Side-chain replacements in a minibinder against ETC1

Target, the MYB-like transcription factor ETC1: MADLDRSSDNVSADSTEQSSKVSNVEFSEDEEMLIAMVYNLVGERWSLIAGRIPGRTAEEIEKYWTSRYSTSQ

Starting design, a 79-residue minibinder: SAEAEIRRKVRALSRIVYGMRGSRRLLRRAIRILEMFHRDLEYEGDPVLAETARLSLRAARRTLAWARANGVPADDENN

Co-folded model of the target and the binder:
């Protein structure tokens, strides 16, 4: 059963963390500081940055950054 | 030069990390991120960025030590 069907998993539903802020472009001050820190390290490598900011995709971070500085081509 | 680039980046990251000094929780997040980057950048064979991450991590750890010594709360999510 090393397939798609772990059906008997009995996943606990009481551990769900649904946060609508994950789908929003709004970033907390903490997230903004962390993004700035990593950007100063790796530059415009959005996938690398996103791998370190939980709950954020590379696209979200890029949109946030470019809307702040209007540097898109 | 590589050394000048490292120093410039470390200075910039150290400023950002110093700005986190009021939140030990945020500093611990920054440290975890820098630790992961240091490890990943060494694995990728990018010594300039790996060294930048290493020195920035040292600055972040010093800032956390400062925050502890100066009574910044450890575990309050909203302080």
């Amino acid at each position: 059963m090393a397939d798609l069907d772990r059906s008997s998993d009995n996943v606990s539903a009481d551990s769900t963390e649904q946060s609508s802020k994950v789908s929003n472009v709004e970033f907390s001050e903490d997230e903004e500081m962390l993004i700035a820190m990593v950007y100063n390290l790796v530059g415009e490598r959005w996938s690398l940055i996103a791998g370190r900011i939980p709950g954020r995709t590379a696209e979200e971070i890029e949109k946030y950054w470019t809307s702040r500085y209007s540097t898109s081509q | 030069s590589a050394e000048a680039e490292i120093r410039r980046k470390v200075r910039a990251l150290s400023r950002i990390v110093y700005g986190m000094r009021g939140s030990r929780r945020l500093l611990r997040r920054a440290i975890r991120i820098l630790e992961m980057f240091h490890r990943d950048l060494e694995y990728e064979g990018d010594p300039v960025l790996a060294e930048t991450a290493r020195l920035s991590l040292r600055a972040a750890r010093r800032t956390l030590a400062w925050a502890r010594a100066n009574g910044v709360p450890a575990d309050d999510e909203n302080n």

The site centered on a helical hydrophobic patch formed by target M33, L34, M37, V38, L41 and V42, with target L48 and the positively charged R52 alongside. Binder helices 1 and 2 covered this surface, while helix 3 reached target L41. All structures were computed, and effects on binding were judged by a model's scoring of the interface rather than by experiment. Each variant was built on, and compared with, the best design so far, called the incumbent.

1. M36S, D40E and E44M changed helix 2, where M36 lay against target R52, D40 formed a salt bridge with it, and E44 had no steady contact. The variant was superior by the score and became the incumbent. S36 hydrogen-bonded to target R52, E40 kept the salt bridge, and M44 stayed unengaged. Polar partners probably suited the arginine, though no single replacement could be credited.

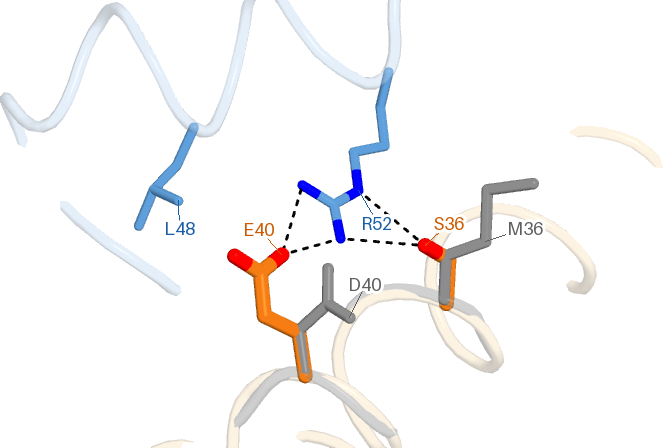
Binder D40E and M36S near target L48 and R52, with old side chains gray, new ones orange and target residues blue. The close-ups each come from a single predicted structure, whose polar contacts are dashed; the text goes by what most predictions agree on, which may be fewer bonds.

2. I16V and G19L in helix 1 accompanied F37W in helix 2. I16 had touched target A36 and M37, G19 had grazed target M33, and F37 had nestled among target V38, L41, V42, L48 and R52. A far weaker binder was expected. All three positions kept their partners, so the contacts did not explain the drop, although tryptophan may have been too bulky.

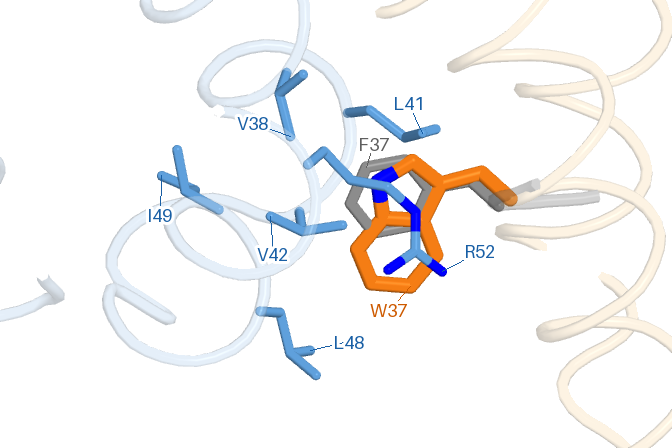
Binder F37W among target V38, L41, V42, L48, I49 and R52.

3. M20F replaced a helix 1 methionine touching target M33, L34 and M37, and L26Y a helix 2 leucine touching target D30 and L34. Together they were expected to hurt greatly. The model could not place the binder reliably, perhaps because two rigid rings crowded this end of the interface.

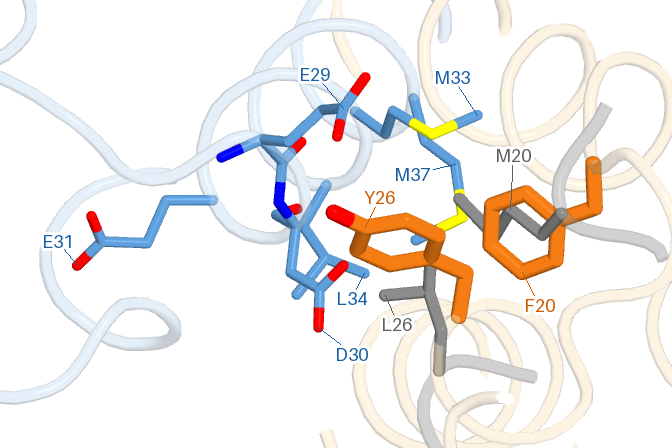
Binder M20F and L26Y, overlaid on the incumbent's pose, near target D30, M33, L34 and M37.

4. L13I altered a helix 1 residue resting on target M37, N40 and L41, while L41F replaced a helix 2 leucine that only brushed target L41. This variant was expected to be a stronger binder and became the incumbent. I13 kept target N40 and L41, and F41 packed against target L41 and V42, while binder A53 drew back from target L41. The ring plausibly covered more hydrophobic surface, but its effect was not separated from that of I13.

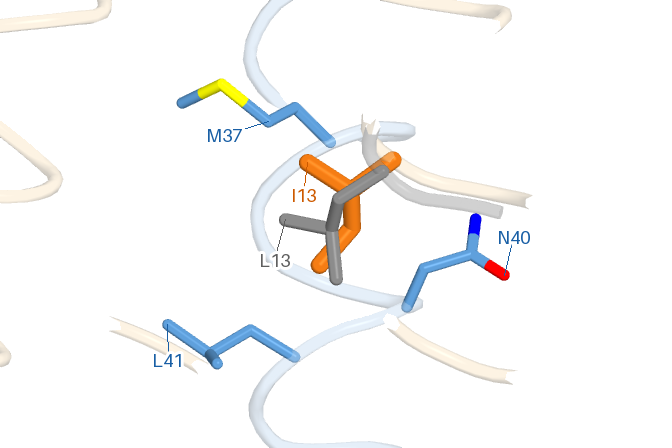
Binder L13I beside target M37, N40 and L41.

5. L26M changed the leucine against target D30 and L34, and E40Q neutralized the salt-bridge partner of target R52. The result was about level by the score, so the incumbent stayed. M26 kept both neighbors and Q40 hydrogen-bonded to the arginine, though binder M20 lost target L34 and M37. A charge at binder position 40 appeared dispensable.

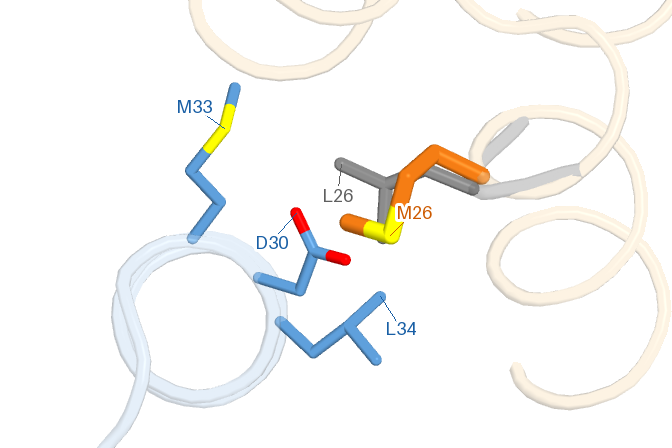
Binder L26M beside target D30, M33 and L34.

6. F37E put an acid in place of the ring lying between target V38, L41, V42, L48 and R52, and A53M lengthened a helix 3 residue that skimmed target L41. The pair was far inferior by the score. M53 packed against that leucine, but E37 held no steady contact. Even with an arginine nearby, the pocket was probably too hydrophobic for a carboxylate, which is costly to remove from water.

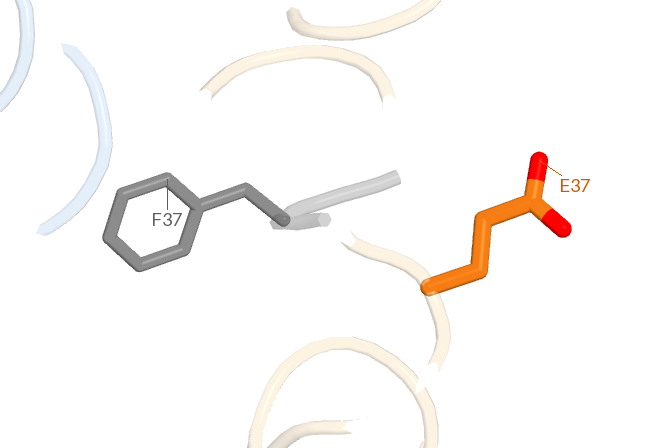
Binder F37E, with the incumbent overlaid on the variant's pose and no target residue near enough to draw.

7. F37L shrank the same pocket residue, and T52A trimmed a helix 3 contact with target L41. Little change in binding was expected, and neither was kept. L37 retained target V38, L41 and R52 but not V42 or L48; A52 only grazed target L41, which binder A53 now met. A smaller hydrophobic residue seemed able to serve in this combination.

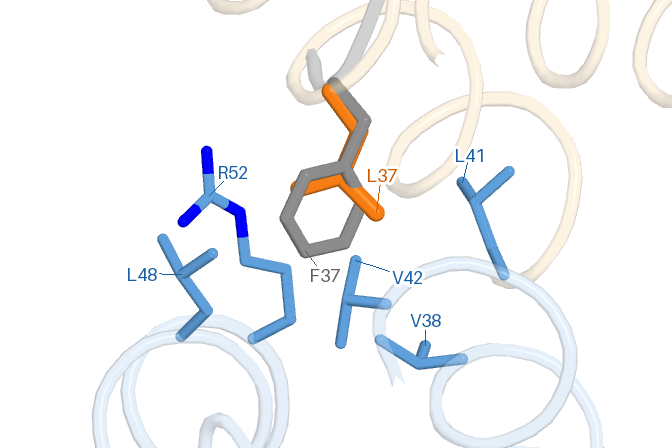
Binder F37L among target V38, L41, V42, L48 and R52.

8. L34E and F41P replaced helix 2 residues that touched target M37 and target L41 and V42, respectively. They were expected to hurt badly. E34 still lay against the methionine, while P41 had no lasting contact. Likely causes included charge on a nonpolar surface, loss of the ring, and proline's disruption of helical hydrogen bonds.

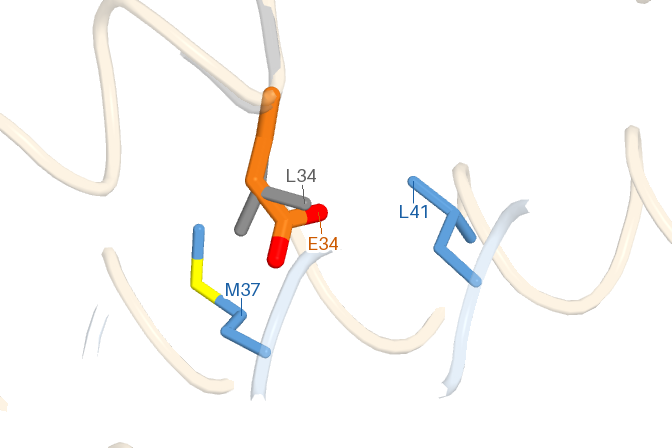
Binder L34E near target M37 and L41.

9. M20F was combined with R29F and I33Q in helix 2. M20 had covered target M33, L34 and M37, R29 target L34, and I33 target L34, M37 and R52. By the score, the variant was far inferior. F29 spread over target D30, M33 and L34, but F20 kept only target M33 and Q33 only target L34. Binder F37 also lost target V42 and L48. Gains at the edge apparently could not offset poorer central packing.

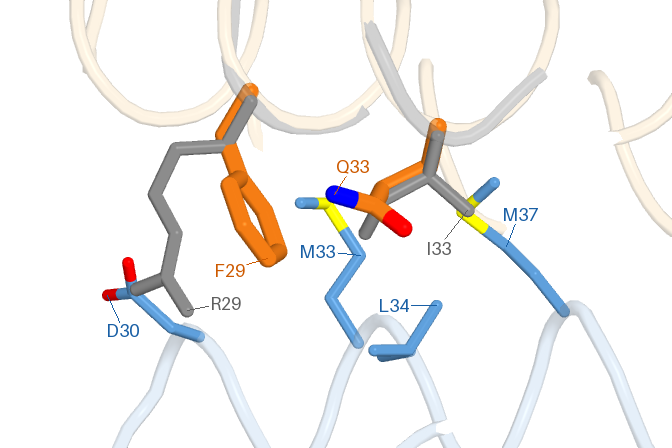
Binder I33Q and R29F near target D30, M33, L34 and M37, with the incumbent overlaid on the variant's pose.

10. I13L and F41L restored two starting residues, alongside A53M. I13 had touched target N40 and L41, F41 target L41 and V42, and A53 had scarcely reached target L41. The variant was expected to be a much weaker binder. L13 regained target M37 and M53 met target L41, but binder L41 had no steady partner. Losing the ring may have mattered, as may the added bulk at position 53.

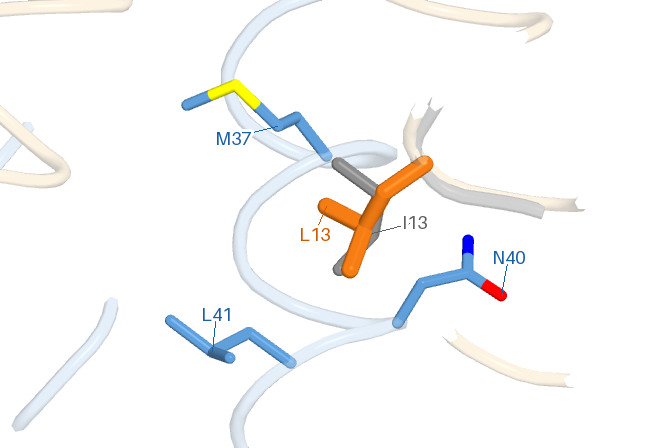
Binder I13L beside target M37, N40 and L41.

11. K9V replaced the helix 1 lysine that hydrogen-bonded to the backbone of target L41, and F37E replaced the ring in the pocket beside it. The replacements were expected to hurt severely. No reliable binding arrangement emerged, consistent with a pocket that disfavors charge, though valine's inability to make that hydrogen bond may have contributed.

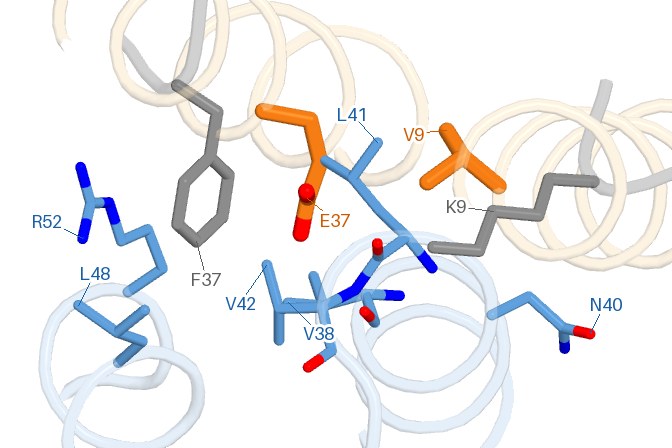
Binder F37E and K9V, overlaid on the incumbent's pose, near target V38, N40, L41, V42, L48 and R52.

12. M20Y and I33L changed two residues that shared target L34 and M37, while L49F enlarged a helix 3 residue lightly touching target L41 and R45. This combination was far inferior by the score. L33 kept its partners, F49 packed against target L41 and R45, and binder R29 gained a salt bridge to target D30. Y20, however, held only target M33, again suggesting that a ring fitted there less well than flexible methionine.

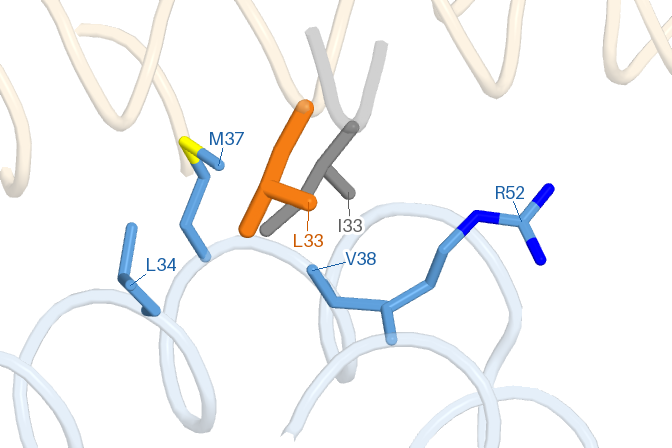
Binder I33L among target L34, M37, V38 and R52.

13. K9R and F37R placed arginines at the backbone contact with target L41 and in the pocket bordered by target R52. Much weaker binding was expected. R9 preserved the hydrogen bond, whereas R37 lost target V38 and V42 and brought its positive charge close to target R52. Repulsion and poorer hydrophobic packing were the likely costs.

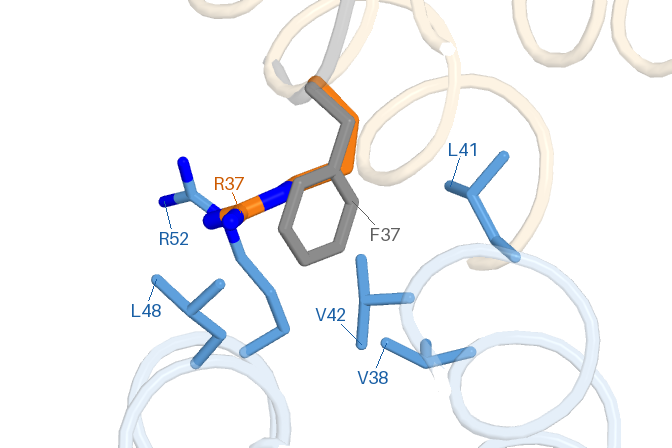
Binder F37R among target V38, L41, V42, L48 and R52.

14. A30R and I33T altered helix 2, where A30 sat against target M37 and I33 spanned target L34, M37 and R52. The pair was expected to hurt greatly, and the model found no dependable placement. Arginine may have overfilled the space occupied by alanine, while threonine offered less nonpolar surface than isoleucine.

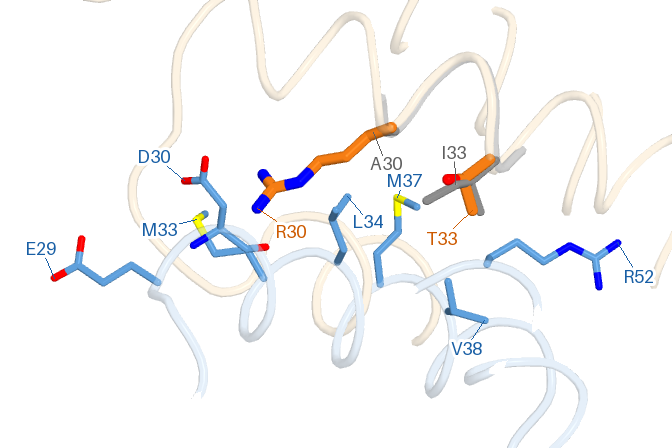
Binder I33T and A30R, overlaid on the incumbent's pose, near target M33, L34, M37, V38 and R52.

15. A12H enlarged a helix 1 residue touching target N40, and E40Y replaced the acid paired with target R52. They were expected neither to help nor to hurt appreciably, and the incumbent remained. H12 only brushed target N40, Y40 lay against target L48, and binder V17 and A53 gained contacts with target M37 and L41, respectively. New packing may have balanced the lost salt bridge.

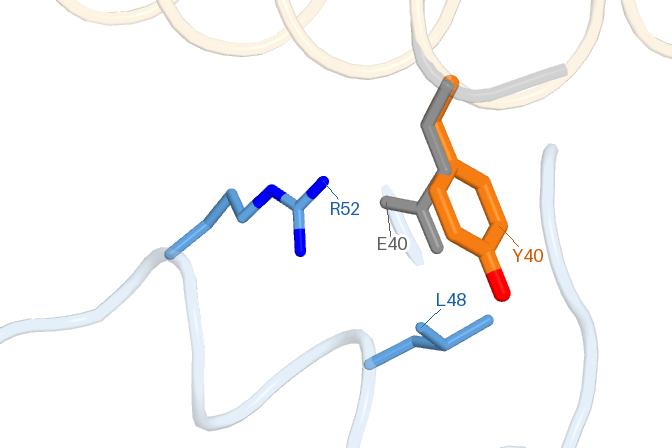
Binder E40Y near target L48 and R52.

16. F37L shortened the residue reaching target V38, L41, V42, L48 and R52, this time with S56T and A67V at helix 3 positions lacking steady contacts. The variant was inferior by the score. L37 again missed target V42 and L48, and T56 and V67 remained unengaged. Given the level result of variant 7, leucine's adequacy seemed to depend on the accompanying replacements.

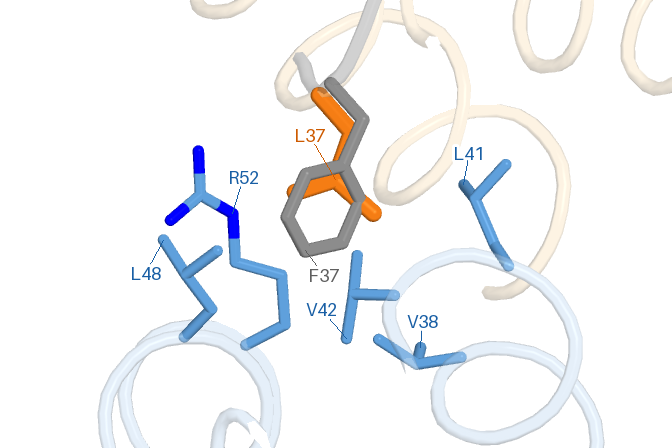
Binder F37L beside target V38, L41, V42, L48 and R52.

17. L26A and I33V shortened two residues that shared target L34, and L49F enlarged the one skimming target L41 and R45. A weaker binder was expected. A26 merely grazed target D30, V33 kept its partners, and F49 rested on target R45. Binder M20 also lost target L34 and M37, so thinner packing around those residues was a plausible cause.

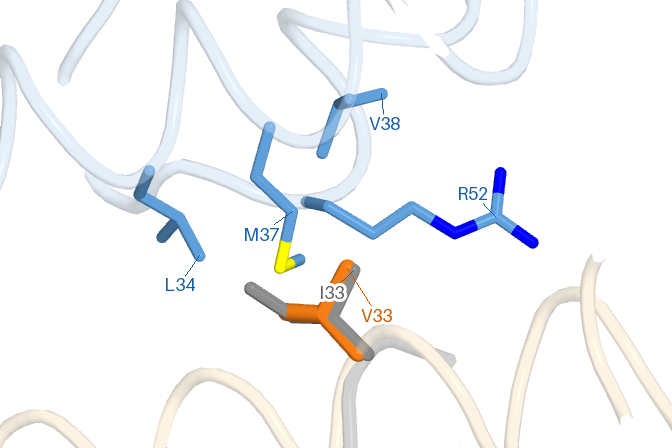
Binder I33V among target L34, M37, V38 and R52.

18. K9S shortened the lysine bonded to the backbone of target L41, and F37N put a small amide in the neighboring pocket. The result was far inferior by the score. S9 just reached target N40. N37 touched target L41 and hydrogen-bonded to target R52, but lost target V38, V42 and L48, while binder S36 lost its bond to the arginine. The new polar contact was probably a poor substitute for a buried ring.

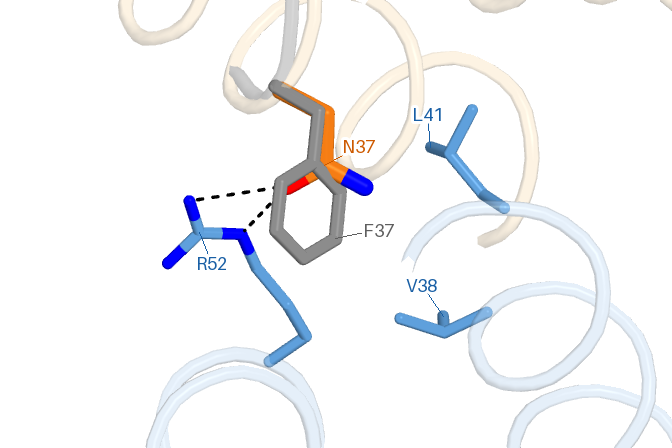
Binder F37N near target V38, L41 and R52, with the incumbent overlaid on the variant's pose.

The best design overall was variant 4, which carried L13I, M36S, D40E, L41F and E44M. Its interface was modelled with confidence, and it was expected to be a far stronger binder than the start.

Final sequence: SAEAEIRRKVRAISRIVYGMRGSRRLLRRAIRILESFHREFEYMGDPVLAETARLSLRAARRTLAWARANGVPADDENN

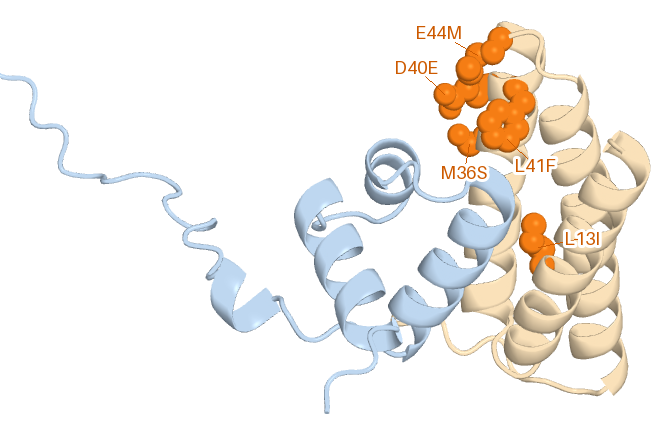
The whole final complex, with the target pale blue, the binder pale orange and side chains that differ from the start as orange spheres.

Against ETC1, the predictions favored a closely fitted hydrophobic face. Binder F37 filled the pocket formed by target V38, L41, V42, L48 and R52, while binder F41, I13 and T52 surrounded target L41 and binder K9 bonded to its backbone. Binder I16, M20, L26, I33, L34 and the small A30 covered the patch around target L34 and M37 with nonpolar, nonaromatic side chains. Beside target R52, the best design had polar S36 and E40, although variants with glutamine or tyrosine at position 40 fared about as well.

The predictions disfavored variants with charged, polar or oversized residues at binder position 37, where leucine was borderline. They also disfavored those with rings at 20, polar residues at 33, arginine at 30, methionine at 53, or an acid at 34 paired with proline at 41. Because every variant combined replacements, these preferences remained inferences, best supported where a pattern recurred, as at positions 37 and 20.